The antibody in this design covered a patch of loops and short stretches of strand on a bacterial protein, the C-terminal cupin domain of a type II phosphomannose isomerase. The surface was largely polar, with acidic and basic side chains set among exposed prolines and glycine.

Target sequence: MSSSHEDRPWGSFDVLVDASHTKVKRLTVNPGQRLSLQSHKLRDEHWVVVAGTAEVTLDDETLVLSYGQHVYVRRGAKHRIACKGDSQLEIIEVQTGDGFPEEDIVRYSDDYHRAG

Starting Fv: VH: EVQLQESGPSLVKPSQTLSLTCSVTGDSVSKNQWSWIRKFPGNKLEYMGYINPNGKTFYHPSLKSRISITRDTSKNQHYLQLSSVTTEDTATYYCANTALAYWGEGTLVTVSA VL: DIVLTQSPATLSVTPGDSVSLSCRASQSVDEFLHWYQQKSHESPRLLIKYTSDSLSGIPSRFSGSGSGTDFTLSINSVETEDFGMYFCQQDSELHFTFGGGTKLEIK

The two are predicted to dock like this:
């Protein structure tokens, strides 16, 4: 099927592959922006930096990933992507596991509770 | 170092179109998202909208019928047009980057007969 | 629209005082609340990003705290160069909004 594109406050993403056995997204994150801290129970995520530089939170660790580097995000791990530096970050995200429903997303907030 | 500079007329008559230019140095207009913000008398700030690298725009809902943000990648500039202005559009206009970390110097535009 | 209400509107202090500026959001903005300083005839300057993140080149006397809908910018031992306007801003949703500002002035 055709790919899809969605704008977000931090940038945008494209769904490149949406199949029963995998979902592949391209994430574009603008300089100085980051995504919400999340976890998922049903899926693992594999992130490859294909442009720019990422600052990745993974549980209690912080990683800096440059072009061509990658990280594995296991099920249940708390994770967040931030764009480091002055150039847009592009990440190819490959999702694998038991399913990819939106209801599987758990979002966290630094020092506060989500009101809704 | 990224630098932004607004330019354009300081006086515009009611019902005319306000047109401003943002000149960018130290970065490429085609590679990042760029924003316009204005500050009204009384220190009220309003986010007006942005243009992203693929040319897609987002506009403040109250401005959507009157605003256009465009760019010229060969000149490394982006532009604000606001049509059908009134005296209530008198403000200092700023261009800025996506994170609102780099701002231009701002330009005061007065709408007056 | 997410409304950000800043208080007080004006805060008069003597250099050396410690102060707190309040920003309240009409709905949760999670951590996506940022603070700016604007001095007379200058452009806004980003002080604090994501509620509490320190930024290079910003004096350590500036700090941010808060959660969800209630946020605070603290200035520990105000210096004469700190007088001016302070704004909060949210980008938790695409229609970004600013607070009405707090003026920090010399007593």
């Amino acid at each position: 099927m055709s790919s899809s594109h969605e704008d977000r406050p931090w940038g945008s993403f494209d769904v490149l592959v949406d199949a029963s056995h995998t979902k592949v997204k391209r994430l574009t994150v603008n300089p100085g922006q980051r995504l919400s801290l999340q976890s998922h129970k049903l899926r693992d995520e594999h992130w490859v930096v294909v442009a720019g530089t990422a600052e990745v939170t993974l549980d209690d660790e912080t990683l800096v990933l440059s072009y061509g580097q990658h990280v594995y995000v296991r099920r249940g791990a708390k994770h967040r992507i931030a764009c480091k530096g002055d150039s847009q970050l592009e990440i190819i995200e490959v999702q694998t596991g038991d399913g990819f429903p939106e209801e599987d997303i758990v979002r966290y907030s630094d020092d506060y509770h989500r009101a809704g | 170092e990224v630098q932004l500079q607004e330019s354009g007329p300081s006086l515009v008559k009611p019902s005319q179109t306000l047109s401003l230019t943002c000149s960018v140095t130290g970065d490429s207009v085609s590679k990042n998202q760029w924003s316009w913000i204005r500050k009204f008398p009384g220190n009220k700030l309003e986010y007006m909208g942005y243009i992203n690298p693929n040319g897609k725009t987002f506009y403040h809902p109250s401005l959507k019928s009157r605003i256009s943000i465009t760019r010229d990648t060969s000149k490394n500039q982006h532009y604000l047009q606001l049509s059908s202005v009134t005296t209530e559009d008198t403000a200092t206009y700023y261009c800025a980057n996506t994170a609102l970390a780099y701002w231009g110097e701002g330009t005061l535009v007065t709408v007056s007969a | 629209d997410i409304v950000l209400t800043q208080s007080p509107a004006t805060l008069s202090v003597t250099p050396g005082d410690s102060v707190s500026l309040s920003c309240r959001a009409s709905q949760s903005v999670d951590e996506f609340l940022h603070w700016y300083q604007q001095k007379s005839h200058e452009s806004p300057r980003l002080l604090i990003k994501y509620t509490s993140d320190s930024l290079s080149g910003i004096p350590s006397r500036f700090s941010g705290s808060g959660s969800g809908t209630d946020f605070t910018l603290s200035i520990n031992s105000v210096e004469t160069e700190d007088f001016g306007m302070y704004f909060c801003q949210q980008d938790s949703e695409l229609h970004f909004t600013f607070g009405g500002g707090t003026k920090l002035e010399i007593k």

Structures and binding effects alike were computed by a model, not measured. Numbering runs sequentially along each chain, and binder residues carry VH or VL while target residues go unprefixed.

At the start, VL E31 and VL D53 formed salt bridges with R34, and VL Y50 hydrogen-bonded to the backbone of G32 and R34. VL L94 and VL F96 lay against P9, while VH covered the loop around P31. Each variant was built on, and compared with, the best design so far, the incumbent.

Checked in silico, VL D30E looked like an upgrade. In CDR-L1, the aspartate had only grazed S109, whereas glutamate rested against it and hydrogen-bonded to S36. One extra methylene probably brought the same charge within reach of a partner. This variant became the incumbent.

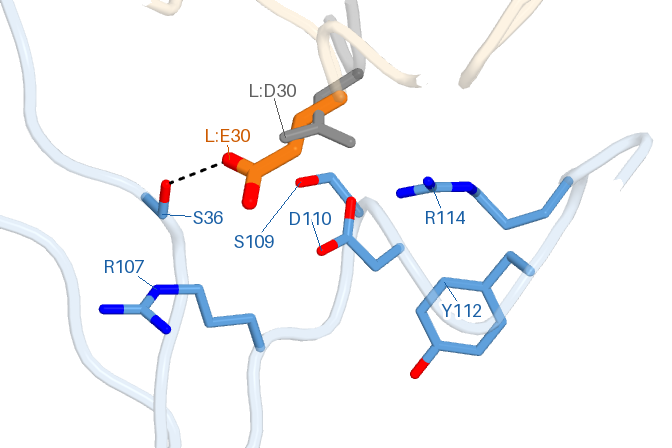
VL D30E near S36, S109 and R114, with the old side chain gray, the new one orange and target residues blue. These views use one predicted model apiece and draw its polar contacts as dashes; the text goes by what most predictions agree on, which may be fewer bonds.

With VL S92E and VL E93I installed, the binder was predicted to be far inferior. Both CDR-L3 residues had only brushed P9, and afterward the model could not place the antibody reliably. The pair moved a charge and added bulk, but neither substitution could be blamed individually.

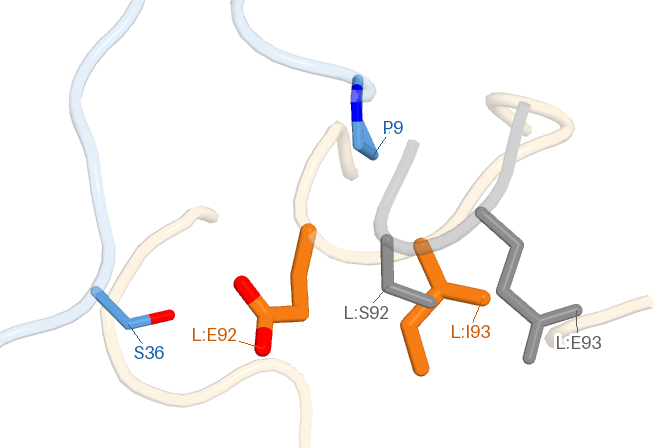
VL S92E and VL E93I near P9 and S36.

The computed verdict on VL E93K alone was much worse binding, with no dependable complex. The glutamate's faint contact with P9 did not explain this. Reversing its charge may have been costly near an arginine-rich surface.

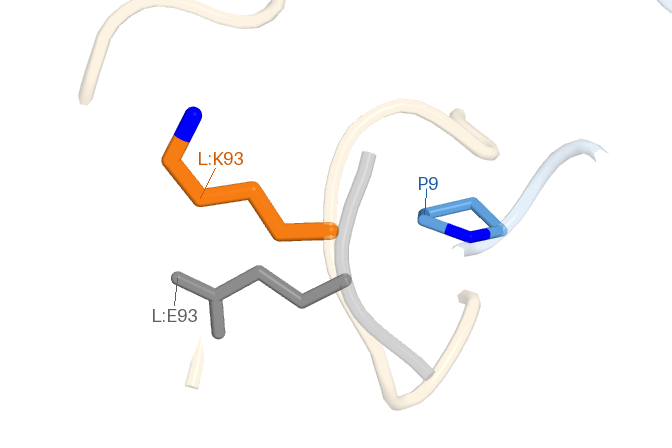
VL E93K near P9.

VH Y50R with VL D53W appeared to impair predicted binding severely, leaving the docking uncertain. The CDR-H2 tyrosine had scarcely reached D7, but the CDR-L2 aspartate had paired with R34. Trading that salt bridge for a bulky, neutral ring was a plausible cause, though the arginine may have contributed.

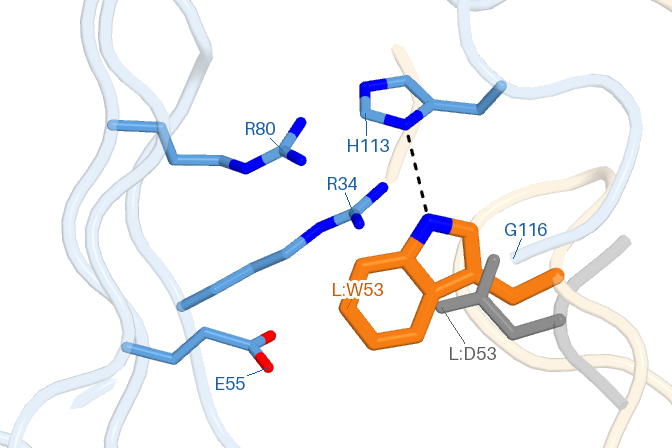
VL D53W near R34 and R80.

With VL S28V, the modelled binder held the target about as firmly. Neither serine nor valine kept a consistent contact from this CDR-L1 position. Elsewhere, VH N32 gained a hydrogen bond to the D86 backbone and VH A99 settled against G32, without net benefit. The serine stayed.

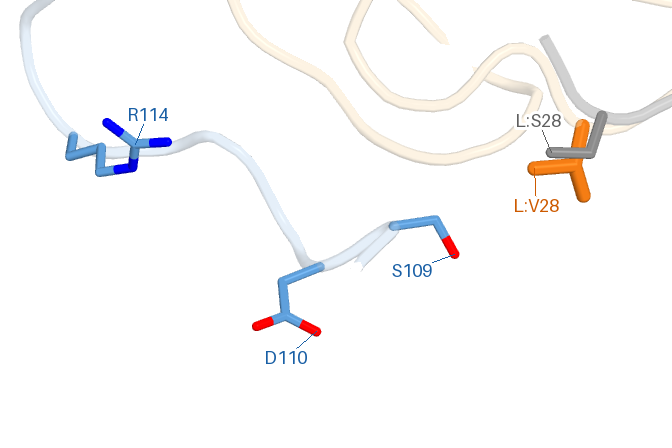
VL S28V near S109, D110 and R114.

Versus the incumbent, the variant with VH Y50F and VH K56R was predicted to be the stronger binder. In CDR-H2, phenylalanine gave up the tyrosine's marginal contact with D7, and arginine lay against H5 where lysine had formed a salt bridge with D7. These contacts did not clearly explain the gain or show which substitution earned it. Both were carried forward.

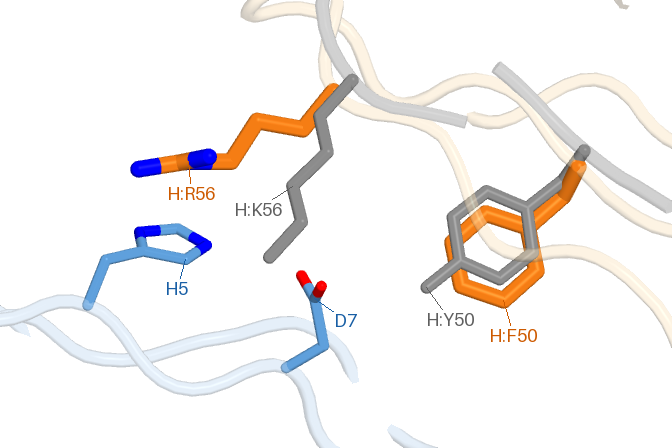
VH Y50F and VH K56R near H5 and D7.

VH N32Q looked like a wash in silico. Both amides leaned on P31 from CDR-H1, so the extra length apparently added nothing, and the asparagine remained.

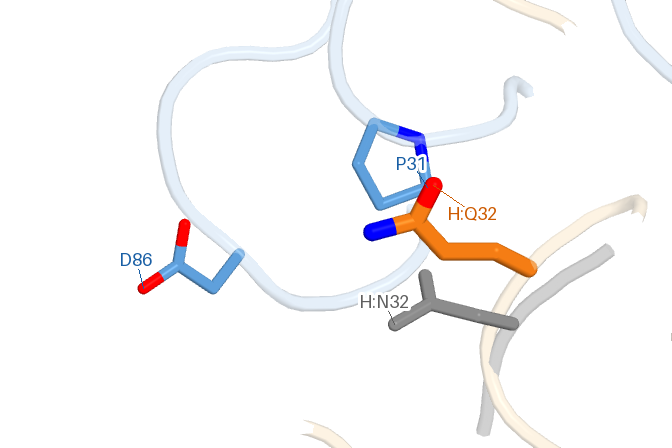
VH N32Q near P31 and D86.

Carrying VH R56K and VL F32E, the binder was expected to be much weaker, and no trustworthy complex emerged. The arginine had touched H5, and the CDR-L1 phenylalanine had rested on S36. Since lysine had served in earlier incumbents, suspicion fell more on replacing the ring with a charge, although this variant did not separate the two.

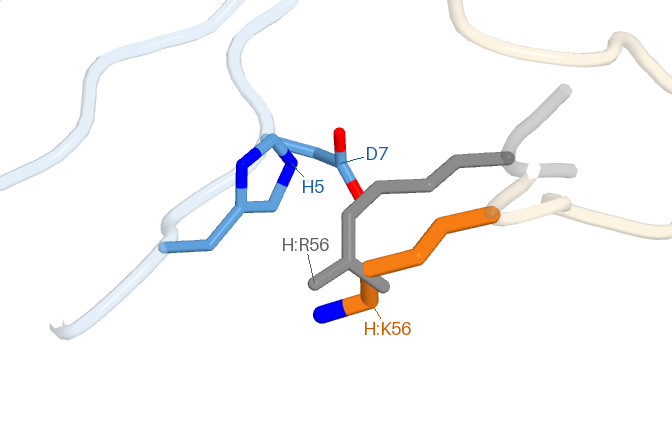
VH R56K near H5 and D7.

For VH P53L, the computed verdict was sharply worsened binding. Proline had sat against Q88, and with leucine the antibody had no well-defined placement. Proline restricts the backbone, so it may have held CDR-H2 in shape, or leucine may simply have been too large.

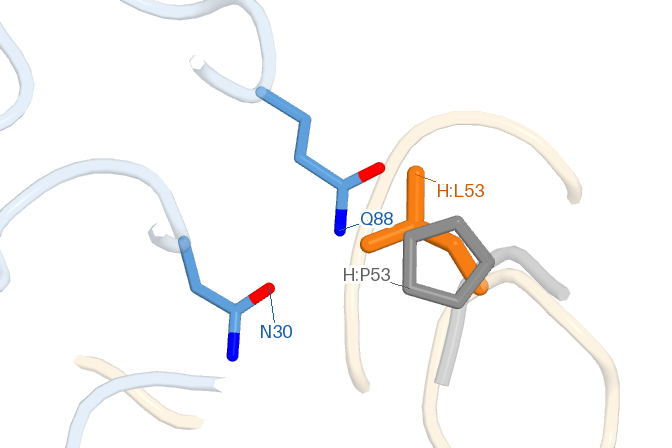
VH P53L near N30 and Q88.

VL F32Q appeared to impair binding in the model. Glutamine failed to keep the ring's contact with S36, and the antibody shifted, losing the hydrogen bonds from VL E30 to S36 and from VL Y50 to the G32 backbone. The flat, nonpolar ring probably helped seat its neighbors in a way that a flexible polar chain could not.

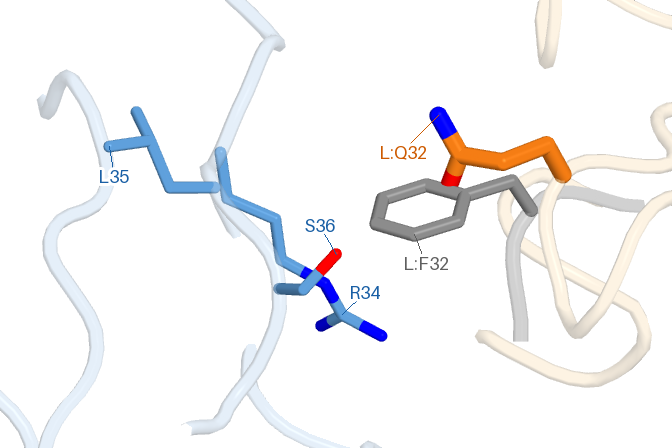
VL F32Q near R34, L35 and S36.

With VL D91E, the binder was predicted to grip the target more firmly. The CDR-L3 aspartate had only skimmed P9 and Q33, while glutamate hydrogen-bonded to Q33. Longer reach seemed to pay, even though VL Y50 lost its bond to the G32 backbone. The glutamate joined the incumbent.

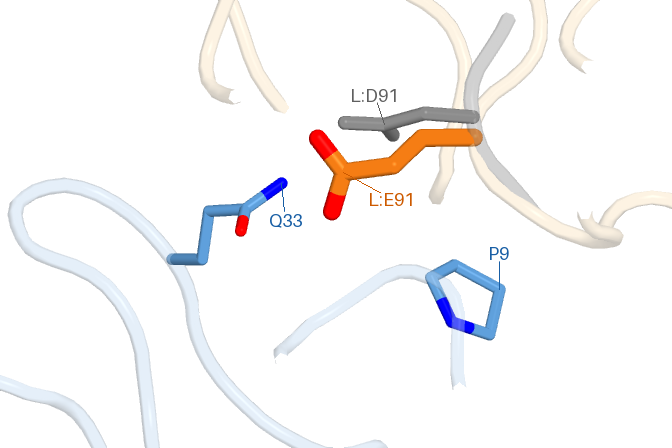
VL D91E near P9 and Q33.

Against that new incumbent, VL E91S was probably the weaker binder, by the model's estimate. Serine lost the bond to Q33 and barely reached P9, and the framework residue VL K49 let go of the G32 backbone. Like aspartate, serine was apparently too short to bridge the gap.

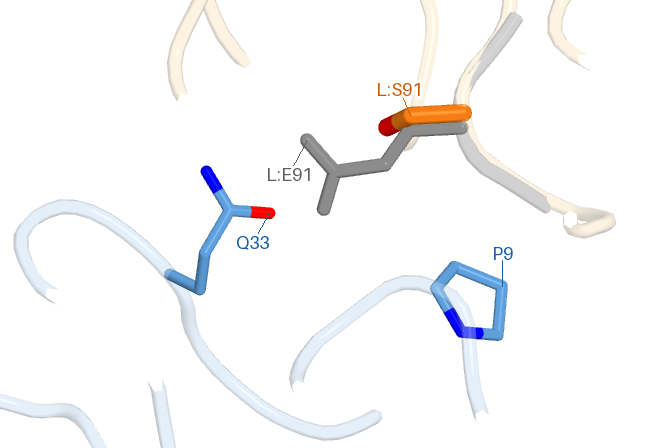
VL E91S near P9 and Q33.

Evaluated in silico, VL E31I with VL E93F looked like a major downgrade, with no credible docking. VL E31 had paired with R34 and leaned on Y112, while VL E93 had only grazed P9. Isoleucine could not replace a salt bridge, but position 93 had already proved sensitive, so either substitution could have been responsible.

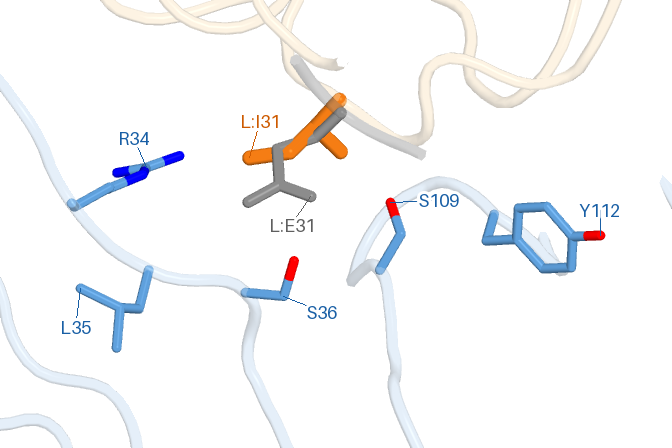
VL E31I near R34, S109 and Y112.

With VL F96M in CDR-L3, the binder was predicted to be inferior. Methionine still touched P9, and VL K49 and VL Y50 even gained hydrogen bonds to Q33, with the latter also regaining the G32 backbone. However, VH Q33 lost contact with N30. Aromatic rings stack well on proline, and that fit may have mattered more than the added bonds.

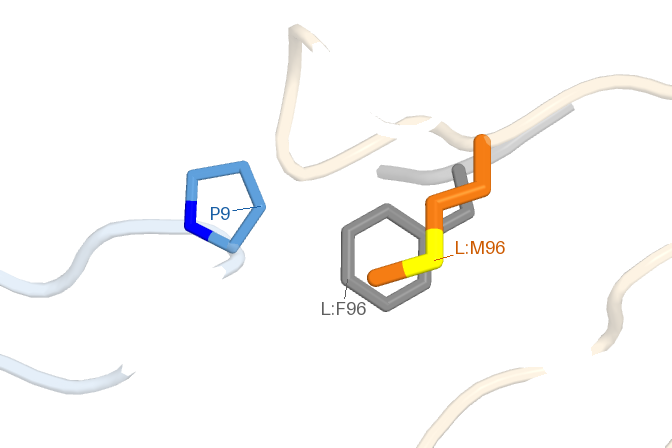
VL F96M near P9.

Predicted binding held steady with VH Q33R. The CDR-H1 glutamine had rested on N30, whereas arginine hydrogen-bonded to the backbone of R8, P9 and G11. VH N52 and VL Y50 also gained hydrogen bonds, while VH P53 left Q88. Those losses, or the cost of stripping water from arginine, may have offset the gains. The incumbent stood.

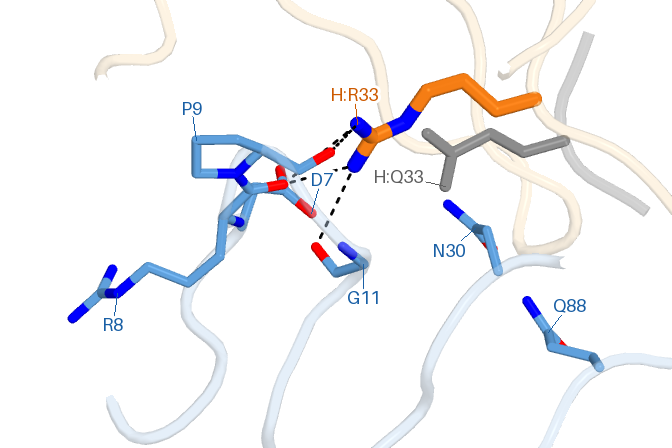
VH Q33R near R8, P9, G11 and N30.

VL E31L with VL F96V appeared to damage modelled binding badly, and the complex could no longer be placed with confidence. The pair removed both a salt bridge to R34 and the ring on P9. Either loss could have hurt, and their shares were unknown.

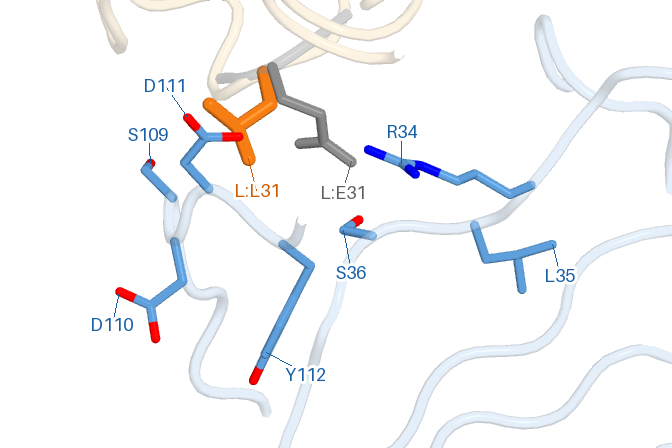
VL E31L near R34, S109 and Y112.

With VL S92G, the computed complex held together more firmly. Glycine, like serine, hardly touched P9, but the antibody shifted. VH N52 hydrogen-bonded to N30, VH F58 met D7 and VH A99 met G32, while VH Q33 left N30 and VH R56 left H5. Glycine's backbone freedom may have let CDR-L3 relax and the whole Fv reseat. The substitution was kept.

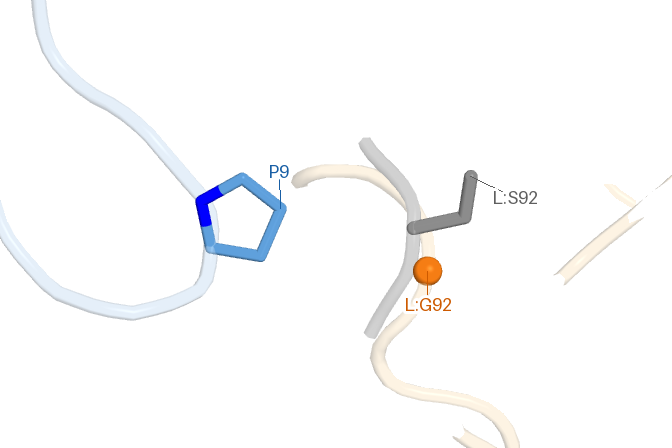
VL S92G near P9.

That variant was the overall best, and was predicted to bind far better than the starting design. It combined VH Y50F and VH K56R with VL D30E, VL D91E and VL S92G.

Final Fv: VH: EVQLQESGPSLVKPSQTLSLTCSVTGDSVSKNQWSWIRKFPGNKLEYMGFINPNGRTFYHPSLKSRISITRDTSKNQHYLQLSSVTTEDTATYYCANTALAYWGEGTLVTVSA VL: DIVLTQSPATLSVTPGDSVSLSCRASQSVEEFLHWYQQKSHESPRLLIKYTSDSLSGIPSRFSGSGSGTDFTLSINSVETEDFGMYFCQQEGELHFTFGGGTKLEIK

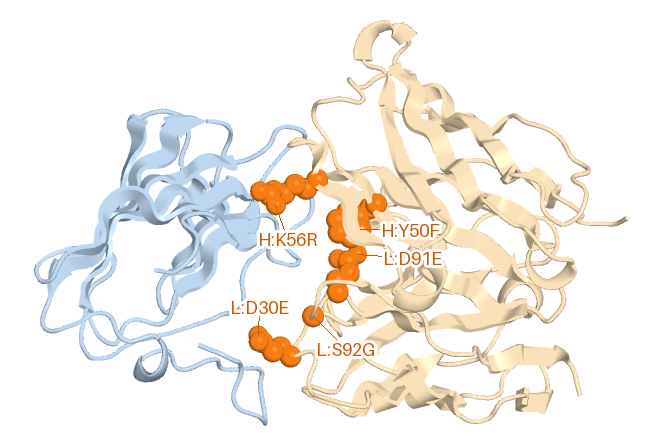
The final complex, with the target pale blue, the binder pale orange and side chains that differ from the start as orange spheres.

Taken together, the predictions favored acidic VL side chains facing this target's arginines. In the final model, VL E31 paired with R34 and R80, VL D53 with R34, and VL E30 with R107 and R114 while also bonding to S36. Glutamate beat aspartate at VL 30 and VL 91, although the latter's bond to Q33 was not evident in the final complex.

The predictions also favored phenylalanine at VL 32, against R34 through S36, and at VL 96, against P9. VL Y50 held the backbone of G32 and R34 in the final model, and VL L94 covered D7 through P9. Glycine suited VL 92 and proline suited VH 53. The preferred VH pairing was F50 with R56, whose arginine ended in a salt bridge with D7.

The changes to avoid were flexible replacements for the two VL phenylalanines, a short side chain at VL 91, lysine at VL 93 and leucine at VH 53. Hydrophobic replacements for VL E31 or VL D53 also looked risky, though they were only tested alongside other substitutions. Extra hydrogen bonds alone did not guarantee better predicted binding.